# Designing a minibinder for a Bacillota DNA and RNA helicase

The target is a DNA and RNA helicase from Bacillota, or possibly one domain of it.

Target sequence: MFQNIYPVFEPKRLLKKEMLENLRDFPRSLFGLQYQNYSDGILYGCDITGTETGMILLPGILCYKGVPYFLERPYPVSCKAEGKMAYVKVHFWDKTIGSGGEEYLSQIIVDEQEPDAEQELELARFKLQAGARLRSDYVDFYDYETEFDTVNRIYVPYAAPDHPGIWPQILKSFARELLKYAVTDPWDCAFCLQCLQRKEAMPYEAVRAYLHARLGQSKEYTNMQMYGALKRILGEAGGREEIPGQTRKKEGTLLML

Starting binder sequence: HSEDEYQMEDPEANDKLMSLLSELQDASMDFVYKMPNAKSSGDEDLSSSEIAAKIISKYRTPKKKAENVVDHIIDYEKSQ

Structure prediction before any mutation:
Amino acid sequence: MFQNIYPVFEPKRLLKKEMLENLRDFPRSLFGLQYQNYSDGILYGCDITGTETGMILLPGILCYKGVPYFLERPYPVSCKAEGKMAYVKVHFWDKTIGSGGEEYLSQIIVDEQEPDAEQELELARFKLQAGARLRSDYVDFYDYETEFDTVNRIYVPYAAPDHPGIWPQILKSFARELLKYAVTDPWDCAFCLQCLQRKEAMPYEAVRAYLHARLGQSKEYTNMQMYGALKRILGEAGGREEIPGQTRKKEGTLLML
Amino acid sequence: HSEDEYQMEDPEANDKLMSLLSELQDASMDFVYKMPNAKSSGDEDLSSSEIAAKIISKYRTPKKKAENVVDHIIDYEKSQ
């Protein structure tokens, strides 16, 4: 039978177990419907700022196996300057029964082990040299893959329908750089505008369709391969005339100035 | 079944319990309804971090209301 049971809490009523079950379960069911088929990863927030001792993870929301995990306050992460690849990742513990009921807990871990595909999500990777400070600001689209002393978030999965997405800031950076040129391709125009206005991660298939249209490749992409394909498109556009009033420094492109 | 039912013997304490549960229900429903609004809010310039802060702020309300319910129950049971 189709139904919707809404408890009523009024004076002089008995509290029934079913009323509490509905109060607990209905919001969880509605959340599940809103994010049905969303992949595991960052949903909103979780920005990173570099510090003298490592980085700060800013508040945000993760999706993991249909459960939202909230970081309500900034979380400082200590990062050692060992000059080797290290990973900042979230480790999700199995559900436990605590004093207040079911607990969905996680831990932020920093080590040299790649994230476990079953129980961990990457938040960043880095190589930090002695005496350096991790940088989390990027001067152009190419700076997102800078090897040393820069937080790398290209590999971070973002929650999106049916497949993890890439960090939306990377796509917005691509769009801003590409739009410096005279863009006439309808795929370029549509993709860049969608990247700039979308508040959630771009669906993987939308990015894949763009790459297919521009590069003629029909394949699966990792986040890094997607970034590499976008670099190729941007590099090809570098031979086109820029929109007046916007200038990029390029070696060998200045002839008489 | 009486096992699945509860009522505080003090009528005023029980009426307060119902009021706190009603407040919790309202806060929980407001949070769920506001999740879609956070995505498509009237301020279309919200960043991902601003959206997260808005959702997290709304998430705190039902948590506090639930604590109020639990505190009332504990305080009542200690007074018995």

All structures and binding effects here are computed predictions, not measurements.

## The connecting loop and helix 2

Trial 1. What happens when the binder receives p.Asp45Ile and p.Leu46Lys in its connecting loop, plus p.Ile56Lys in helix 2?

Result: Predicted affinity falls, so the starting binder remains the parent sequence, the best design so far on which each trial builds. Binder Ile56 rests against target Pro59, Gly60 and Glu72, whereas the lysine finds no lasting partner. Binder position 46 also loses its backbone hydrogen bond to target Lys199, and the binder shifts. Any of the changes could be responsible.

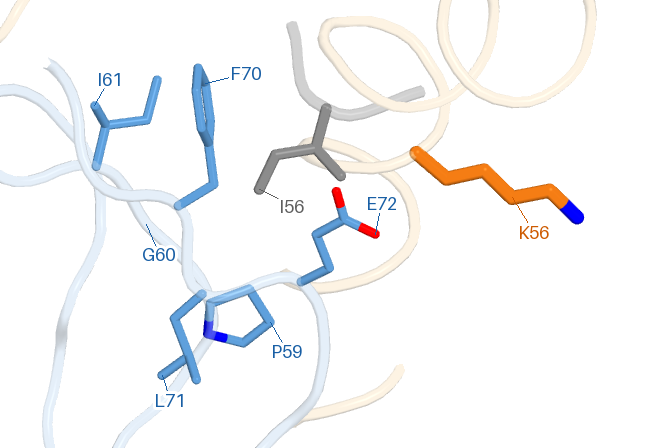
The p.Ile56Lys change near target Pro59, Gly60 and Glu72, with the old side chain gray, the new one orange and target residues blue. Only one of the repeated predictions is pictured each time, with dashes for its possible hydrogen bonds; the discussion ignores those that don't recur across predictions.

Trial 2. How do p.Ile56Val and p.Tyr59Trp, both in helix 2, affect binding?

Result: Predicted affinity holds about level, and the parent sequence stays. The shorter valine still reaches target Glu72 but not Pro59 or Gly60, and the tryptophan gives up tyrosine's contact with target Phe70. The contacts do not explain why these losses cost so little.

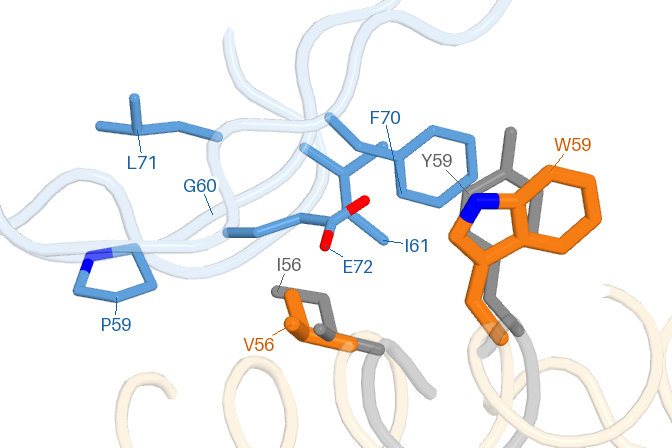
The p.Ile56Val and p.Tyr59Trp changes beside target Pro59, Phe70 and Glu72.

## Side chains along both helices

Trial 3. What follows from p.Asn14Arg in helix 1 and p.Ile51Leu in helix 2?

Result: The prediction hardly moves, and neither change is kept. Arginine loses asparagine's hydrogen bond to the backbone of target Arg13, though binder Met18 now touches that residue. Leucine, similar to isoleucine in size and hydrophobicity, preserves the packing against target Tyr44 and Lys199.

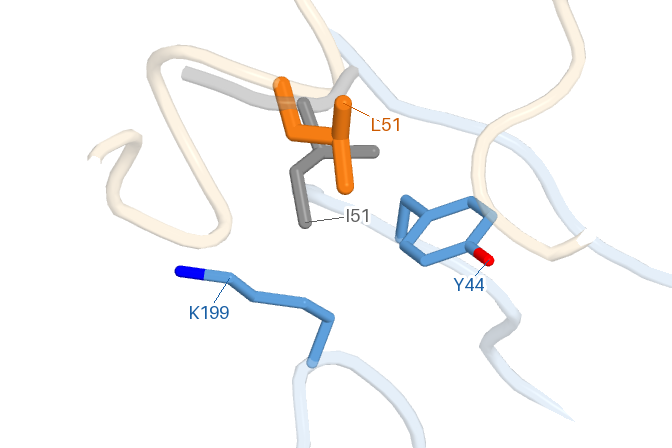
The p.Ile51Leu change beside target Tyr44 and Lys199.

Trial 4. What do p.Asp26Phe in helix 1 and p.Glu44Gln in the connecting loop do?

Result: Expected affinity is about the same, so the parent sequence stands. Binder Asp26 only grazes target Tyr6, and its aromatic replacement finds nothing to settle against. Binder position 44 loses its backbone hydrogen bond to target Lys199, which suggests that bond is dispensable.

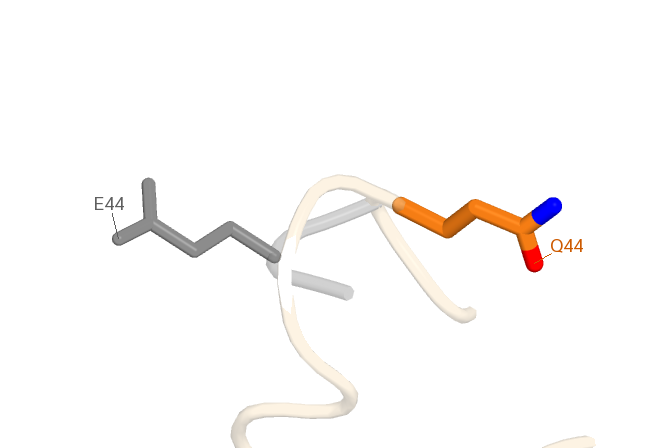
The p.Glu44Gln change, with the old binder overlaid on the new pose and no target residue near enough to draw.

## The far end of helix 1

Trial 5. How does the binder fare with p.Lys39Asp in helix 1 and p.Ile51Ala in helix 2?

Result: It roughly ties in the prediction and is set aside. Aspartate removes the salt bridge from binder Lys39 to target Glu200, and the small alanine scarcely reaches target Tyr44. Neither original side chain appears essential.

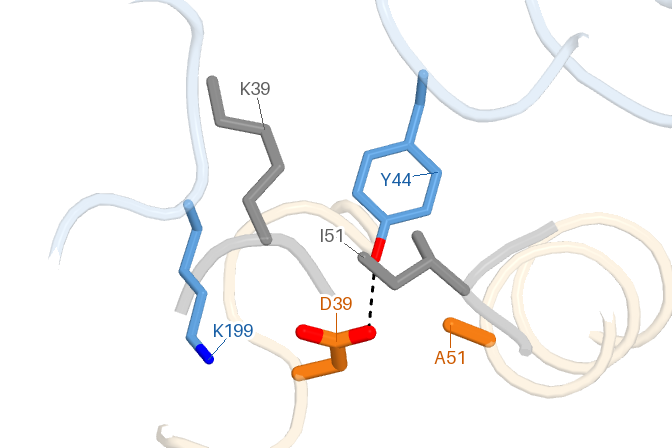
The p.Lys39Asp and p.Ile51Ala changes near target Tyr44 and Lys199, with the old binder overlaid on the new pose.

Trial 6. What is the effect of p.Pro36Leu and p.Lys39Gly, both in helix 1?

Result: Predicted affinity rises, and both changes enter the parent sequence. Leucine keeps proline's contact with target Gln34 and adds target Phe31, which binder Phe31 and Val32 now also reach. Glycine trades lysine's packing and salt bridge for a backbone hydrogen bond to target Tyr44. Fuller hydrophobic packing and the removal of a helix-straining proline are plausible reasons, but neither change is tested alone.

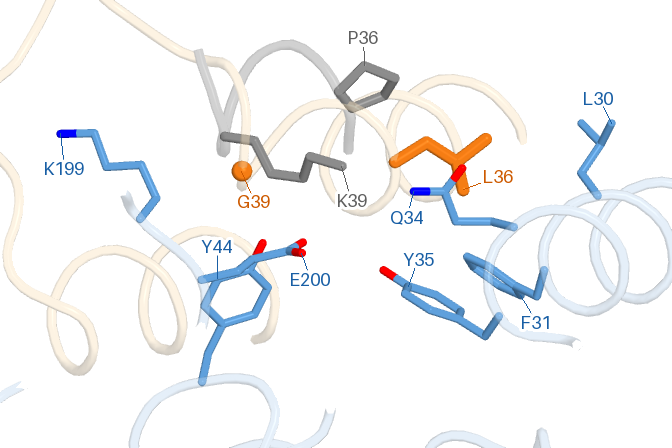
The p.Lys39Gly and p.Pro36Leu changes among target Phe31, Gln34, Tyr44 and Glu200.

Trial 7. Where do p.Asp15Leu and p.Leu36Tyr in helix 1, with p.Tyr59Glu in helix 2, leave the design?

Result: It comes out behind in the prediction and is dropped. Binder position 15 loses its hydrogen bond to the backbone of target Lys12. The new tyrosine touches target Gln34 but not Phe31, and the glutamate puts a negative charge beside target Glu72. Lost packing and charge repulsion may both contribute.

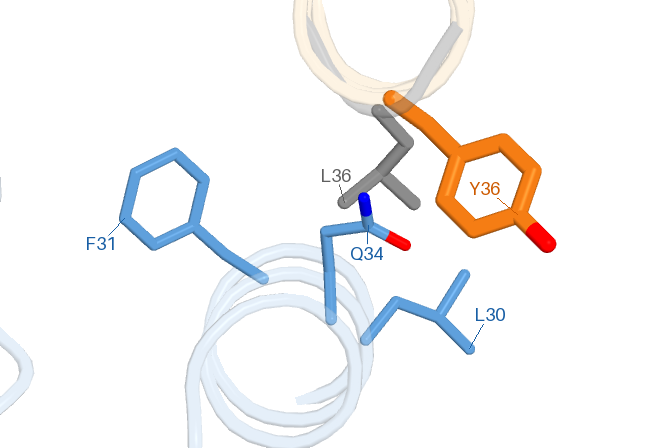
The p.Leu36Tyr change beside target Leu30, Phe31 and Gln34.

Trial 8. What comes of p.Gly39Asn in helix 1, with p.Ile51Leu and p.Pro62Ala in helix 2?

Result: The combination is predicted to strengthen binding, and all three changes carry forward. In place of glycine's bond to target Tyr44, asparagine's amide hydrogen-bonds to the target backbone at Lys199 and Glu200. Binder Leu51 keeps isoleucine's partners. Binder Ala62, like the proline before it, has no lasting target contact but may steady the helix, so the credit cannot be assigned.

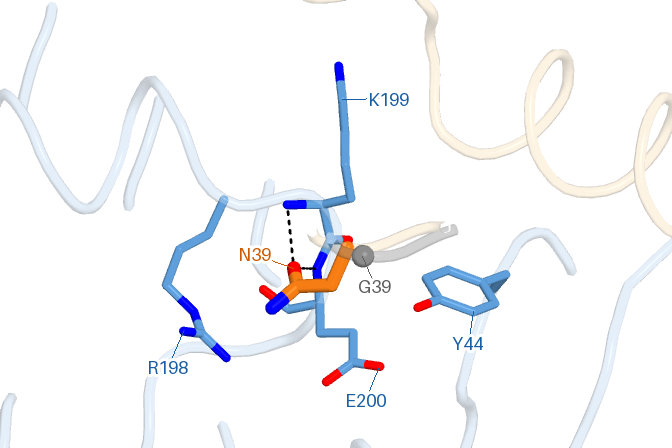
The p.Gly39Asn change near target Tyr44, Lys199 and Glu200.

## The patch around target Phe9 and Leu15

Trial 9. How does binding respond to p.Leu21Met in helix 1 and p.Asp43His in the connecting loop?

Result: Predicted affinity is essentially unchanged, and neither is retained. Flexible methionine keeps leucine's contacts with target Phe9 and Leu15 and extends to Leu20. Binder position 43, meanwhile, loses a backbone hydrogen bond to target Lys199.

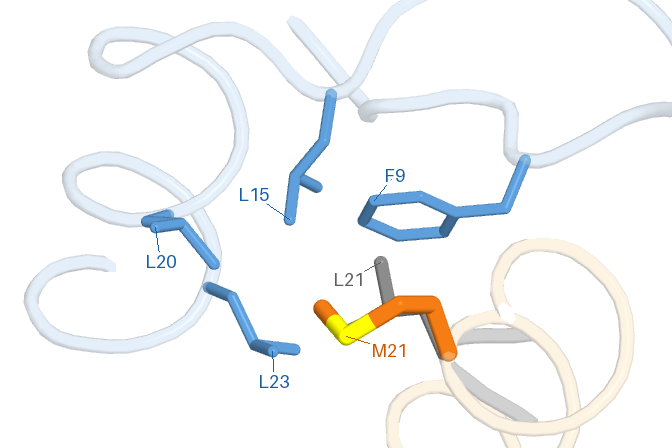
The p.Leu21Met change among target Phe9, Leu15, Leu20 and Leu23.

Trial 10. What about p.Glu5Arg in the N-terminal loop and p.Leu21Tyr in helix 1?

Result: The prediction is again about even, leaving the parent sequence in place. Binder position 5 only brushes target Leu14, Leu15 and Lys16 with either charge. Tyrosine adds target Leu20 and Leu23 to leucine's partners, so this patch seems to accept larger side chains without rewarding them.

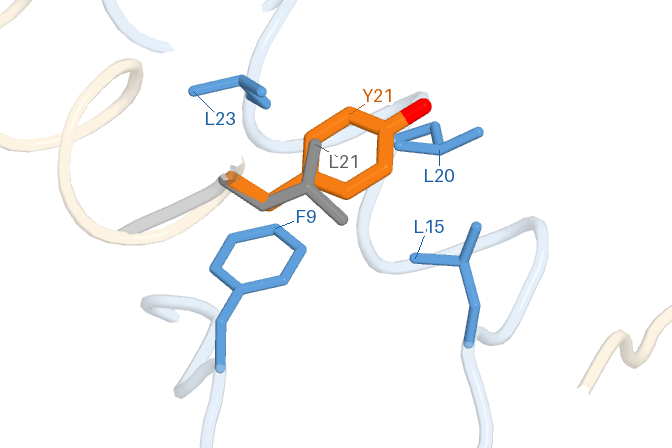
The p.Leu21Tyr change among target Phe9, Leu15, Leu20 and Leu23.

## The strands around target Ile61 and Phe70

Trial 11. What happens with p.Phe31Val in helix 1 and p.Ile56Lys in helix 2?

Result: Predicted affinity decreases sharply, and the pair is discarded. Binder Phe31 lies against target Phe31 and Phe70, but valine holds neither, and binder Met35 and Leu36 lose contacts too. The lysine leaves target Pro59 and Gly60, touching Phe70 and Glu72 and bonding to the latter's backbone. Disruption of the aromatic cluster is a likely cause, although the lysine may share the blame.

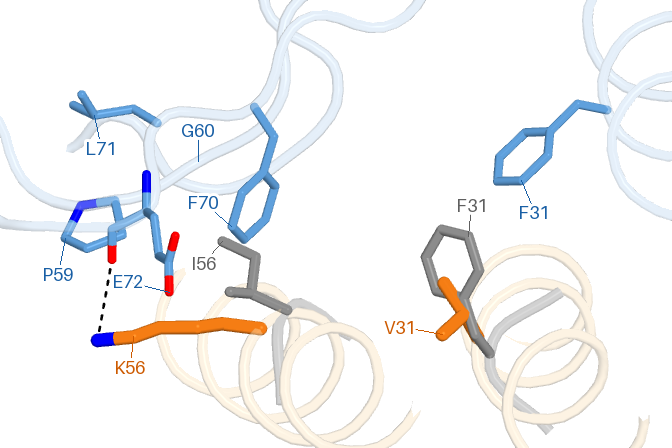
The p.Ile56Lys and p.Phe31Val changes near target Phe31, Pro59, Phe70 and Glu72.

Trial 12. How do the loop changes p.Tyr6Phe and p.Glu44Tyr combine with p.Ala52Tyr in helix 2?

Result: Together they are expected to reduce affinity, and none is kept. Binder position 6 retains its contacts with target Leu15, while position 44 swaps its bond to target Lys199 for packing against Gln197. Binder Ala52 sits on target Tyr44. The tyrosine replacing it instead meets target Pro59, Gly60 and Ile61 and bonds to the target backbone, while binder Ile55 and Ile56 lose contacts there. The large ring may be displacing its neighbours.

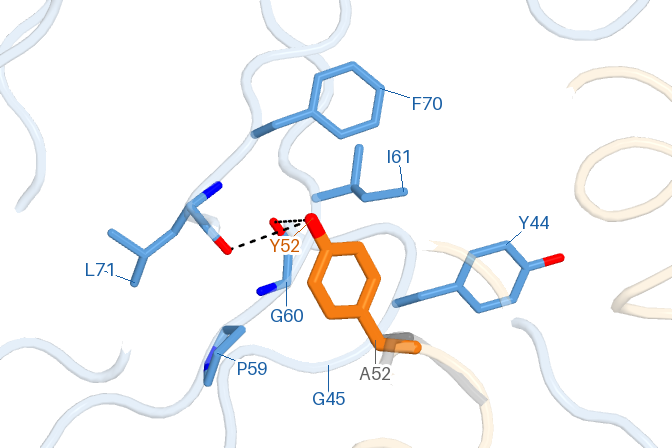
The p.Ala52Tyr change near target Tyr44, Pro59, Gly60, Ile61 and Leu71.

## The target segment from Phe9 to Lys17

Trial 13. What do p.Asp15Asn and p.Ser22Met do in helix 1?

Result: Little difference in affinity is predicted, so the parent sequence stays. Like aspartate, asparagine touches target Pro11 and bonds to the backbone of Lys12, suggesting the charge is unnecessary. Binder position 22 only skims target Phe9 either way.

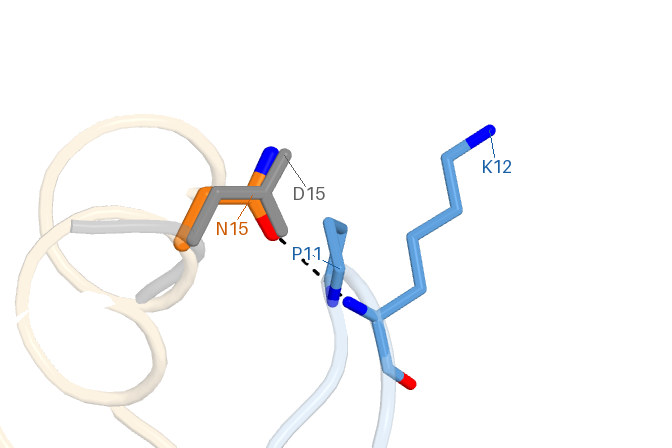
The p.Asp15Asn change beside target Pro11 and Lys12.

Trial 14. What is the outcome of the loop changes p.Asp4Gln and p.Glu44Gln?

Result: Predicted affinity stays about level, and both are left out. Binder position 4 keeps its packing and its backbone-to-backbone hydrogen bond with target Lys17, a kind of bond that needs no particular side chain. Binder position 44 again loses its bond to target Lys199 at no evident cost.

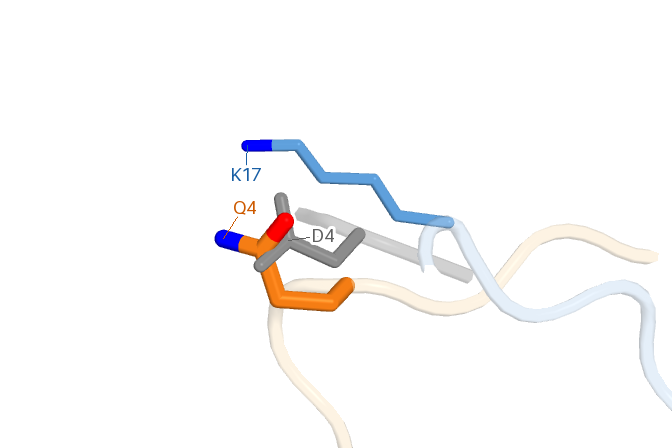
The p.Asp4Gln change beside target Lys17.

## Helix 2 beside target Glu72 and Asp47

Trial 15. How does the design fare with p.Asn14Gln in helix 1 and p.Tyr59Lys in helix 2?

Result: It comes out ahead in the prediction and becomes the parent sequence. Glutamine preserves the hydrogen bond to the backbone of target Arg13. Lysine lies against target Phe70, as tyrosine does, and adds a salt bridge to target Glu72, while binder Lys63 loses its own. A preference for positive charge here would fit the tryptophan and glutamate trials, though no trial isolates it.

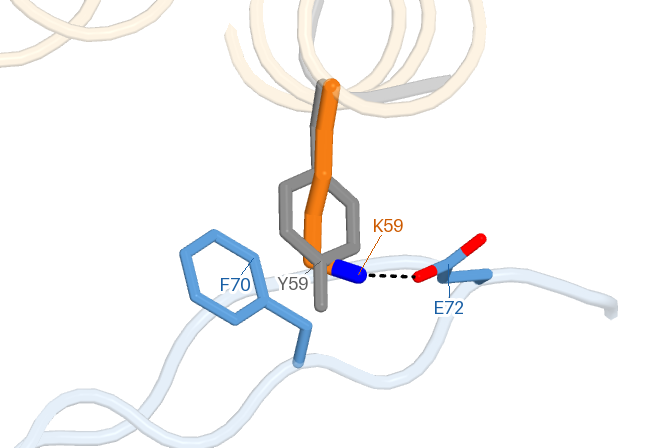
The p.Tyr59Lys change beside target Phe70 and Glu72.

Trial 16. What follows from p.Ser22Lys in helix 1 and p.Arg60Gln in helix 2?

Result: Expected affinity barely shifts, and neither is adopted. Binder position 22 still hardly reaches target Phe9. Glutamine replaces arginine's salt bridge to target Glu72 with a neutral hydrogen bond, but also removes a positive charge near target Arg73, so the effects may cancel.

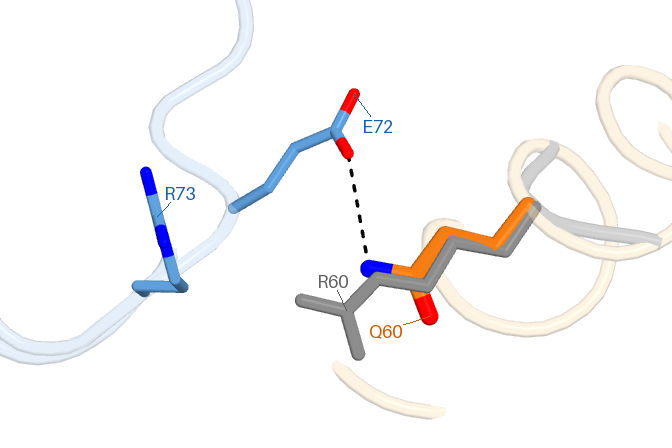
The p.Arg60Gln change beside target Glu72 and Arg73.

Trial 17. What comes of p.Ser28Gln in helix 1 and p.Ser49Ala in helix 2?

Result: The prediction is a near tie, so the parent sequence stands. Glutamine settles against target Pro27, which serine only grazes, while alanine lacks the hydroxyl that bonds to target Asp47. These effects may be small or offsetting.

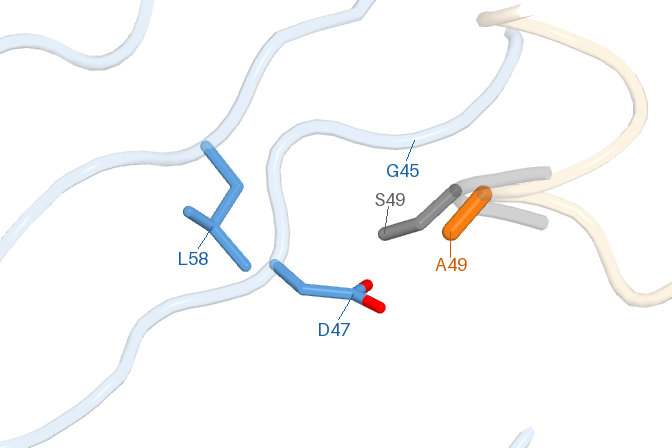
The p.Ser49Ala change near target Gly45, Asp47 and Leu58.

## The whole interface

The best design overall comes from trial 15: HSEDEYQMEDPEAQDKLMSLLSELQDASMDFVYKMLNANSSGDEDLSSSELAAKIISKKRTAKKKAENVVDHIIDYEKSQ

Relative to the start, it carries p.Asn14Gln, p.Pro36Leu, p.Lys39Asn, p.Ile51Leu, p.Tyr59Lys and p.Pro62Ala. It comes out far ahead in the prediction, with a confidently modelled interface.

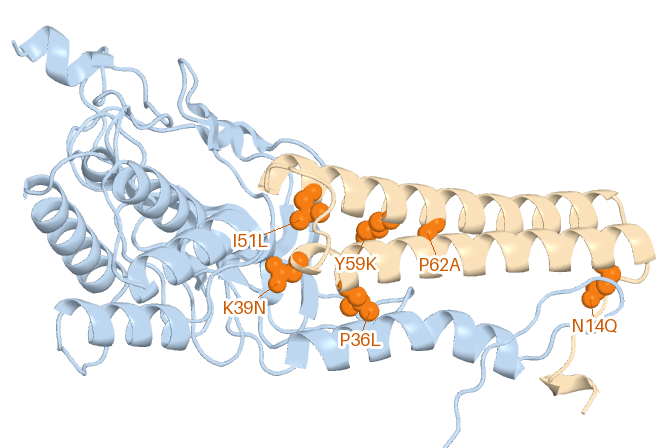
The final complex, with the target pale blue, the binder pale orange and side chains that differ from the start as orange spheres.

The predictions favor a hydrophobic face on binder helix 1, with an aromatic residue at 31 alongside Val32, Met35 and Leu36, covering the region around target Phe31 and Phe70. Binder Met18 and a sizeable hydrophobic residue at 21 cover target Phe9 and Leu15. On binder helix 2, they favor a small residue at 52, aliphatic residues at 55 and 56, and lysine at 59 facing target Glu72. Polar side chains at binder positions 14, 15 and 39 bond to the target backbone, while positions 5, 22 and 51 appear tolerant.

With the caution that these changes are only tested in combination, the predictions argue against valine at binder position 31, tyrosine at 36 or 52, lysine at 56 and a negative charge at 59.